# Shaping a nanobody against a tetratricopeptide repeat protein

A tyrosine sits on one of the target's helices, where two loops of a nanobody meet it, and offers both a ring to pack against and a hydroxyl for hydrogen bonding. The target is a tetratricopeptide repeat group 5 domain-containing protein from Alcaligenaceae, and the binder is a 113-residue nanobody (VHH). All structures and binding effects here are computed predictions, not laboratory measurements.

Target sequence: MACDVLRVLAYAQLQNNQPGNALTLLTALGYLDGLDVRSRAMKALAQLRGGAPADALATLQEGTDKGEDMPLFNLIRAQAYMKQGQTTLARAAMQRFVSTRDRAPNLSPKR

Starting binder: QVQLQESGGGLVQPGGSLRLSCAASGTLQNILFMGWYRQAPGKERELVASIDNLGSTIYAESVEGRFTISRDNVKNTLYLQMNSLKPEDTAMYYCRDFLFFSWGQGTQVTVSS

A model of the two together, with the target as the first chain:
Amino acid sequence: MACDVLRVLAYAQLQNNQPGNALTLLTALGYLDGLDVRSRAMKALAQLRGGAPADALATLQEGTDKGEDMPLFNLIRAQAYMKQGQTTLARAAMQRFVSTRDRAPNLSPKR
Amino acid sequence: QVQLQESGGGLVQPGGSLRLSCAASGTLQNILFMGWYRQAPGKERELVASIDNLGSTIYAESVEGRFTISRDNVKNTLYLQMNSLKPEDTAMYYCRDFLFFSWGQGTQVTVSS
């Protein structure tokens, strides 16, 4: 499916520190199929690394408004707030990131 | 798909040091965000440290100044240097990929006299 290819390519662009290319792919994915929580985190990371922290925050807020959450949302928020000079908000987001518990998969040994 | 294998745990006296390793393999190299979690008996799994593919690091307050996370992108290996170990650091330690929710099998660290 073309949308699966967009996800793989966007991840590869982030691995190679090409946030502009990743953002283009993830924006297209958003129009075609919508963003799941992982793809939303990747889009926000691309926006942040490409110098658009306000856009990254808005992208994450859209996910939060839909009930999406993952630990990486708060890490990206902390970095975005720091780039904006909003130290108090950055510290609060960082505290939420380090306080996050992850329950799944718990103690699944083989694999 | 990423497979993670922890190593380097063991028994150590308080004040001692250990270095944990996590080898990452599979189709993904240069993983974007990795980290270490730990789970003490009777407790939930908690974040210890994280690092991204550009070298930015985060530490839990309880380990800051004592633990150092690092990565070697050539070897695709994540490290946790643990100094000044305390009995409360006793736990199973797991490495993790934050995007794909992959976990390793864990390596036991026991700090006791």

Numbering is sequential along each chain and follows no antibody scheme. Every mutation is in the binder, and each candidate is built on and compared with the baseline, the best design so far.

## p.Phe98Trp

Does p.Phe98Trp retain less predicted affinity than the baseline? Yes, it retains less, and the starting design stays.

In CDR3, Phe98 rests against target Phe97. Tryptophan keeps that contact and reaches target Pro71, but CDR1 loses the packing of Leu28 against target Tyr11 and the backbone hydrogen bond from Gln29 to target Gln15. The larger ring may unsettle the fit elsewhere.

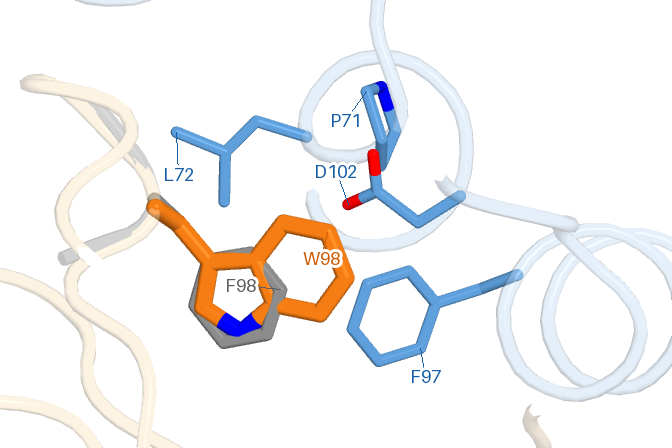
The p.Phe98Trp site, with the old side chain gray, the new one orange, and target Pro71, Leu72, Phe97 and Asp102 blue. These views use one predicted model apiece and draw its polar contacts as dashes; only those that persist from model to model count as bonds in the text.

## p.Leu54Asn

What is the predicted effect of p.Leu54Asn on binding? Negative, so leucine stays.

Leu54 in CDR2 lies against target Asn17 and Arg49, whereas asparagine only grazes Arg49. A salt bridge appears between binder Glu46 and target Arg101, but apparently does not repay the lost packing.

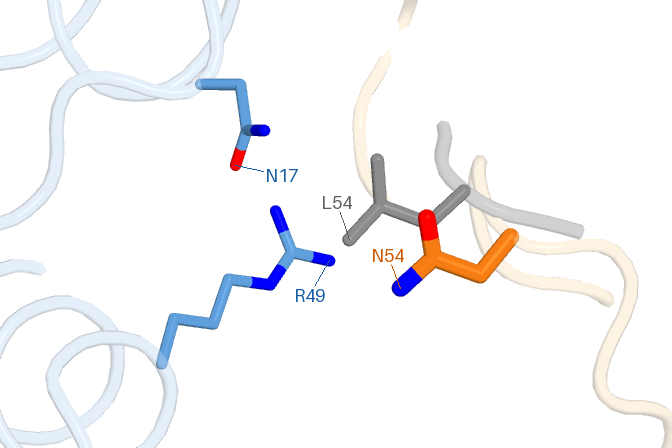
The p.Leu54Asn site beside target Asn17 and Arg49.

## p.Gln29Gly

How does p.Gln29Gly alter the modelled interaction? It enhances it, and this candidate becomes the baseline.

Gln29 in CDR1 makes a backbone hydrogen bond to target Gln15, which glycine hardly touches. Binder Leu28 loses its packing against target Tyr11, while binder Glu46 gains a salt bridge to target Arg101. These contacts do not clearly explain the gain, though glycine's backbone freedom may let the loop relax.

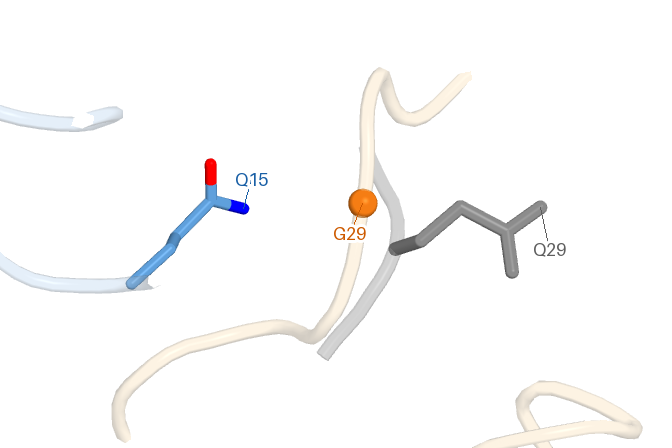
The p.Gln29Gly site beside target Gln15.

## p.Phe101Leu

Is p.Phe101Leu a gain, a loss or neutral for predicted binding? A gain, and it is carried forward.

In this baseline, Phe101 of CDR3 has no consistent partner on the target. Leucine settles against target Met70, although the salt bridge from binder Glu46 to target Arg101 disappears. A smaller aliphatic side chain may fit beside the methionine more easily than a rigid ring.

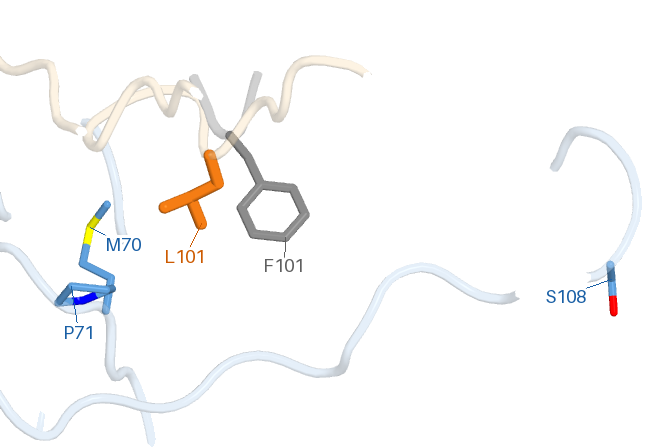
The p.Phe101Leu site with target Met70, Pro71 and Ser108.

## p.Leu99Asp

Does p.Leu99Asp retain less predicted affinity than the baseline? No, it holds more, and aspartate joins the baseline.

Leu99 in CDR3 contacts target Tyr11, Arg38, Met42 and Leu72. Aspartate keeps the packing against Tyr11, hydrogen bonds to it, and makes a backbone hydrogen bond to Arg38. A carboxylate plausibly suits a spot beside a tyrosine hydroxyl and a positively charged arginine.

Elsewhere, binder Leu32 reaches target Met42, and binder Asp52 hydrogen bonds to target Gln79. CDR1 gives up its backbone hydrogen bonds to target Tyr11 and its contact with target Val8.

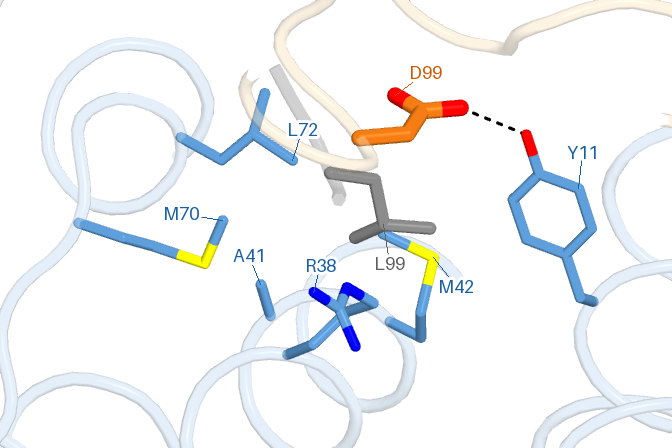
The p.Leu99Asp site among target Tyr11, Arg38, Met42 and Leu72.

## p.Phe33Ile

What does p.Phe33Ile do to computed binding? Neutral: the candidate fares about the same, and phenylalanine stays.

Phe33 in CDR1 covers target Leu45, Leu72 and Leu75. Isoleucine keeps the latter two, and binder Asp52 loses its hydrogen bond to target Gln79. This leucine patch seems content with a hydrophobic partner that has no ring.

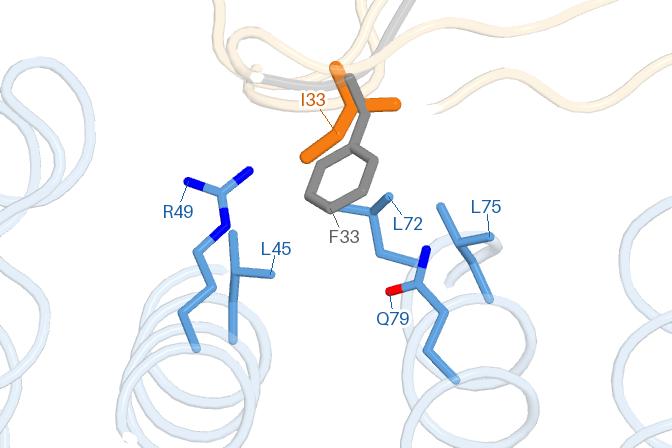
The p.Phe33Ile site with target Leu45, Leu72, Leu75 and Gln79.

## p.Leu28His and p.Phe98Leu

How do p.Leu28His and p.Phe98Leu together alter the predicted interaction? It is enhanced, and both mutations enter the baseline.

His28 in CDR1 preserves leucine's backbone hydrogen bond to target Gln15. In CDR3, Phe98 presses against target Pro71, Leu72 and Phe97, whereas Leu98 only brushes these, along with target Met70 and Leu75. Binder Leu54 also loses contact with target Asn17. The contacts do not account for the improvement, and neither mutation can be credited alone.

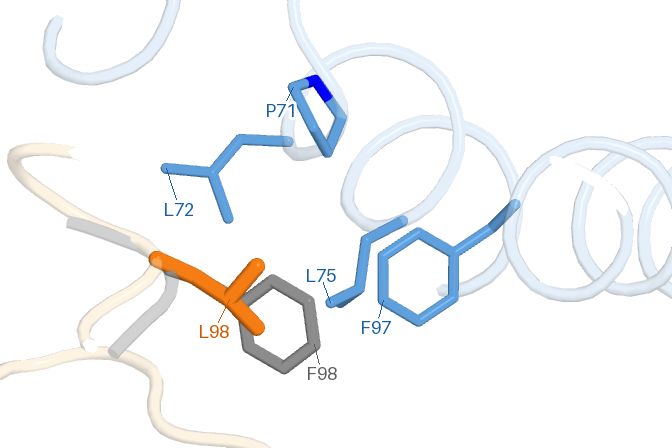
The p.Phe98Leu site with target Pro71, Leu72, Leu75 and Phe97.

## p.Asp52Trp

Does p.Asp52Trp count as gain, loss or neutral for modelled binding? A large loss, so aspartate remains.

Asp52 in CDR2 forms a salt bridge with target Arg49 and a hydrogen bond with target Gln79. The tryptophan candidate cannot be placed reliably on the target, so its contacts are unknown. Removing the charge and adding a bulky ring probably both disturb this polar spot.

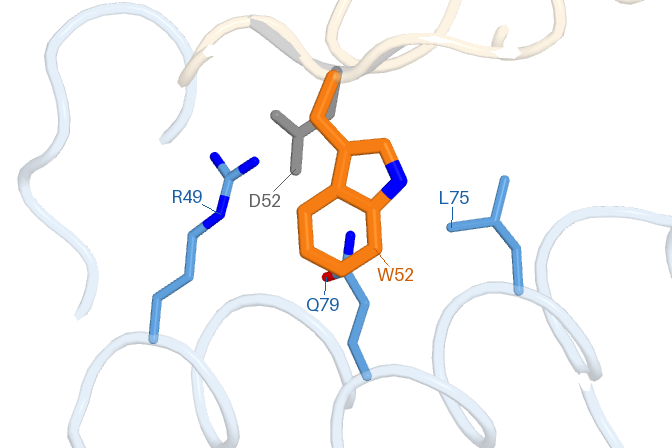
The p.Asp52Trp candidate laid onto the earlier design's pose, with target Arg49, Leu75 and Gln79.

## p.Gly29Tyr and p.Ile58Leu

Does the candidate with p.Gly29Tyr and p.Ile58Leu retain less predicted affinity? Yes, far less, and neither mutation is kept.

Binder Tyr29 leans on target Gln15, which glycine scarcely reaches. In CDR2, Ile58 spans target Leu75, Met94 and Phe97, but leucine holds only Met94. Binder His28 and Asp52 lose their hydrogen bonds to target Gln15 and Gln79, while binder Asn53 and Leu54 gain contacts with target Gln15 and Asn17. Reduced hydrophobic coverage, a less flexible CDR1, or both could be responsible.

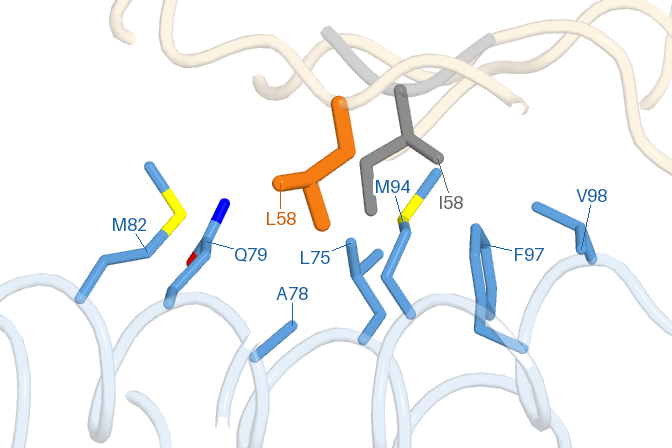
The p.Ile58Leu site with target Leu75, Gln79, Met94 and Phe97.

## p.Phe100Asp

What is the expected effect of p.Phe100Asp on binding? Negative, and the baseline stands.

Phe100 in CDR3 lies against target Tyr11 and Arg38, while aspartate keeps only a faint touch on Arg38. Although aspartate is favored at neighboring binder position 99, here the broad surface of a ring seems more useful than a charge opposite to the arginine's.

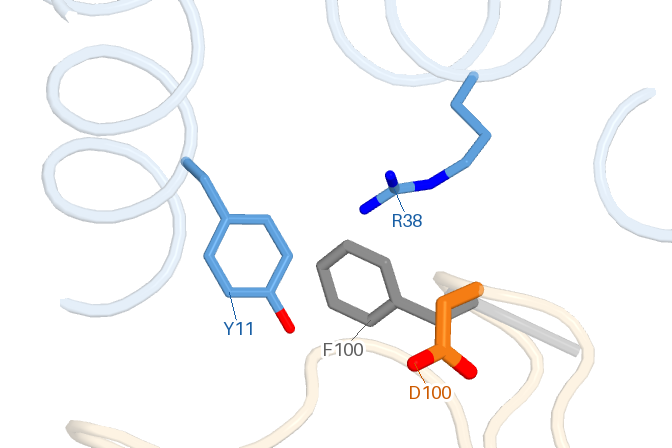
The p.Phe100Asp site beside target Tyr11 and Arg38.

## p.Leu98Gln

How does p.Leu98Gln alter the computed interaction? It diminishes it, so leucine is retained.

Binder Leu98 lightly touches target Met70, Pro71, Leu72, Leu75 and Phe97. Glutamine skims only Met70, Leu72 and Phe97, while binder Trp103 picks up target Ala104. The likely cost is placing a polar amide among side chains that offer it little hydrogen bonding.

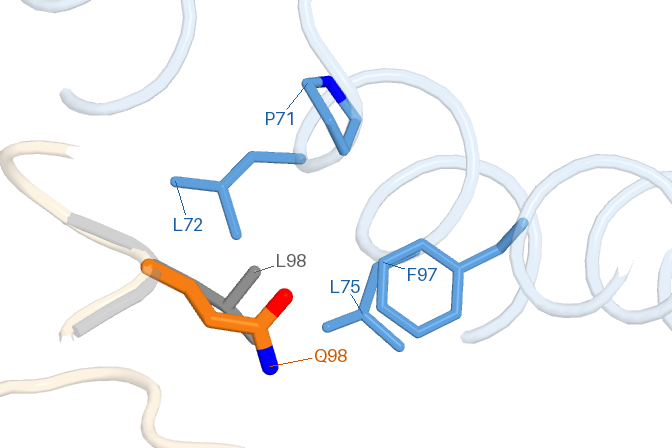
The p.Leu98Gln site with target Pro71, Leu72, Leu75 and Phe97.

## p.Asn53Thr and p.Leu98Val

Are p.Asn53Thr and p.Leu98Val together a gain, a loss or neutral for predicted binding? A large loss, and both are dropped.

Asn53 in CDR2 hydrogen bonds to target Arg49. Threonine instead bonds to target Tyr11 and packs against it and target Leu14, while binder Val98 contacts target Leu72 and Phe97. The binder shifts its pose: CDR1 trades contacts with target Leu14 and Gln15 for new ones with target Tyr11 and Arg38. This rearrangement may explain the loss, but the two mutations' shares cannot be separated.

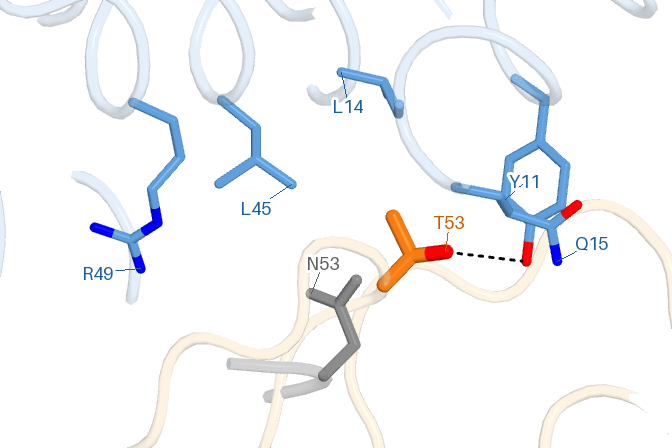
The p.Asn53Thr site with target Tyr11, Leu14, Gln15 and Arg49.

## p.Leu32Met

Does p.Leu32Met retain less modelled affinity than the baseline? Yes, much less, and leucine stays.

Leu32 in CDR1 nestles among target Tyr11, Leu14, Gln15 and Met42. Methionine keeps the first three and exchanges Met42 for target Leu45. Binder Leu98 gains packing against target Pro71, and binder Asp52 loses its bond to target Gln79. Such modest changes hardly explain so large a drop, though leucine's branched shape may matter.

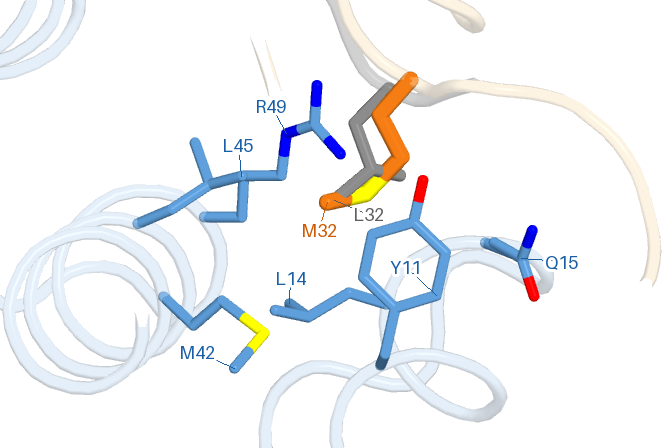
The p.Leu32Met site among target Tyr11, Leu14, Gln15, Met42 and Leu45.

## p.Ile31Asp

How does p.Ile31Asp affect predicted binding? Negatively, and by a wide margin, so isoleucine remains.

Either residue at this CDR1 position makes only glancing contact with target Tyr11 and Gln15. Hydrogen bonds rearrange nearby: binder Asn30, Leu32 and Asn53 gain bonds to target Gln15, Tyr11 and Leu14, respectively, while binder His28 and Asp52 lose theirs to target Gln15 and Gln79. Direct contacts leave the result unexplained, but isoleucine may help support the loop's shape.

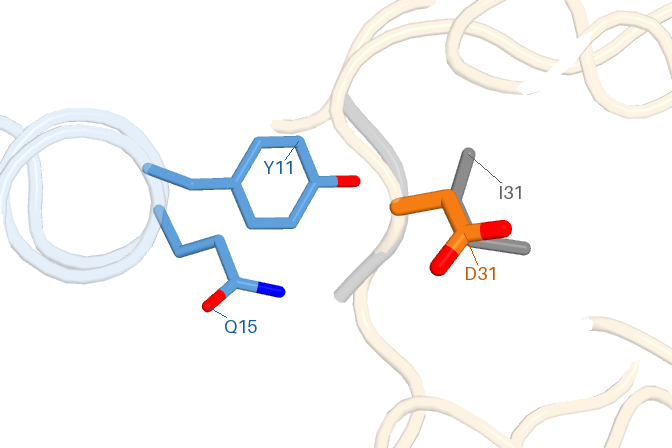
The p.Ile31Asp site beside target Tyr11 and Gln15.

## p.Leu98Thr

How does p.Leu98Thr change the modelled interaction? It is greatly diminished, and the baseline is unchanged.

Threonine replaces leucine's light, widespread contacts with packing against target Leu72. Binder Ile58 loses target Phe97, although binder Asn53 bonds to the backbone of target Gln15 and binder Leu54 regains target Asn17. As with glutamine, polarity probably suits this patch poorly, and threonine's short, branched shape may add to the cost.

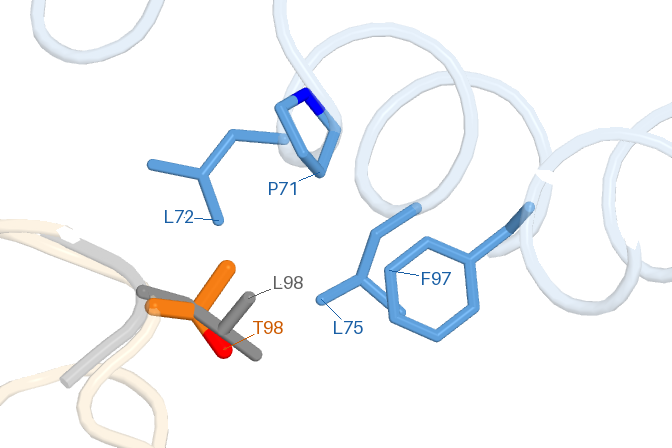
The p.Leu98Thr site with target Pro71, Leu72, Leu75 and Phe97.

## p.Asn30Gln

Is p.Asn30Gln a gain, a loss or neutral for computed binding? About neutral, and asparagine is kept.

Both residues make a backbone hydrogen bond from CDR1 to target Gln15. A contact made through the main chain is presumably little affected by a slightly longer side chain.

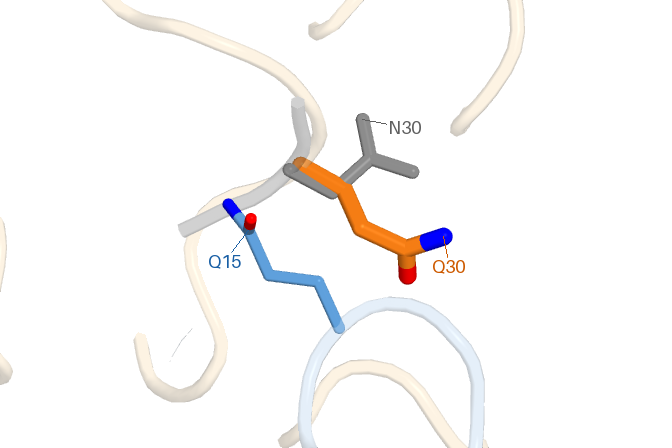
The p.Asn30Gln site beside target Gln15.

## p.Leu98Arg

Does p.Leu98Arg retain less predicted affinity than the baseline? Yes, far less, and it is set aside.

No trustworthy arrangement of the complex emerges, so arginine's contacts cannot be described. Binder Leu98 faces nonpolar target residues, including Leu72, Leu75 and Phe97, among which a long, charged side chain is probably costly to bury.

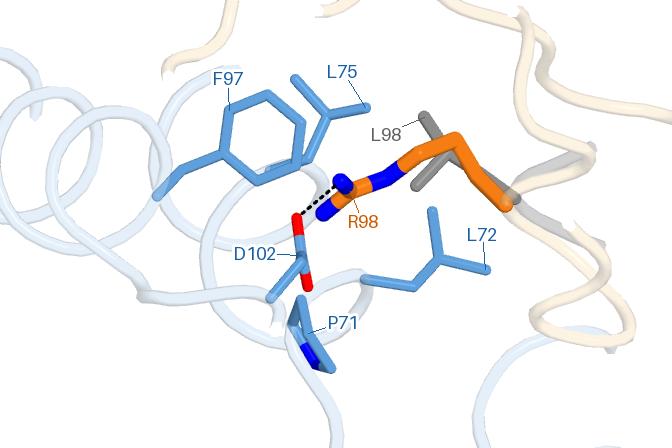
The p.Leu98Arg site with target Pro71, Leu72, Leu75, Phe97 and Asp102.

## The resulting design

The best design overall is the candidate that adds p.Leu28His and p.Phe98Leu to p.Gln29Gly, p.Phe101Leu and p.Leu99Asp. Its predicted binding is far better than that of the starting design, and its interface is modelled with confidence.

Final binder: QVQLQESGGGLVQPGGSLRLSCAASGTHGNILFMGWYRQAPGKERELVASIDNLGSTIYAESVEGRFTISRDNVKNTLYLQMNSLKPEDTAMYYCRDLDFLSWGQGTQVTVSS

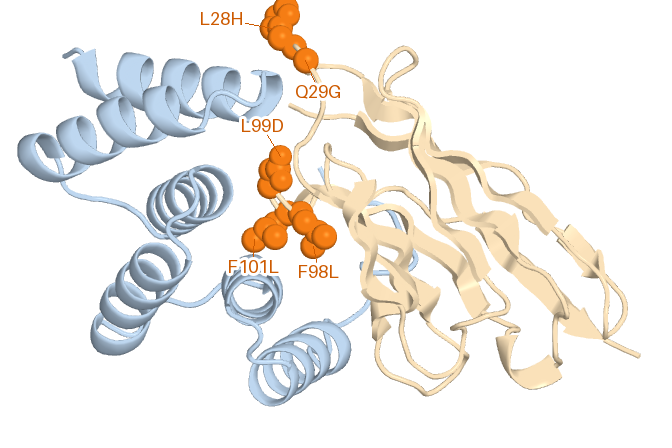
The whole final complex, with the target pale blue, the binder pale orange, and side chains that differ from the start as orange spheres.

## What this target wants from a binder

Around target Tyr11, the predictions favor close packing combined with a polar partner: leucine at binder position 32, a phenylalanine ring at 100, and a hydrogen-bonding aspartate at 99. Binder positions 28 and 30 hold target Gln15 through the backbone and appear more tolerant of change. Nearby in CDR1, glycine is favored over glutamine at 29, and isoleucine over aspartate at 31.

At target Arg49, the favored design supplies a negative charge from binder Asp52 and a hydrogen bond from binder Asn53. Binder Glu46 and Arg96 also form salt bridges with target Arg101 and Asp102, though neither position is varied here.

Across the target's hydrophobic surface of Met70, Leu72, Leu75, Met94 and Phe97, the predictions favor nonpolar binder side chains: phenylalanine or isoleucine at 33, and leucine at 98 and 101. Binder Ile58 also spans this surface, although it, like Asn53, is only ever changed alongside another residue.

In the binder, the predictions argue against polar, charged or very bulky residues at 98, tryptophan at 52, methionine at 32, and aspartate at 31 or 100. They also favor caution with residues that scarcely touch the target, since mutations at 31 and 98 can still cost a great deal of predicted affinity.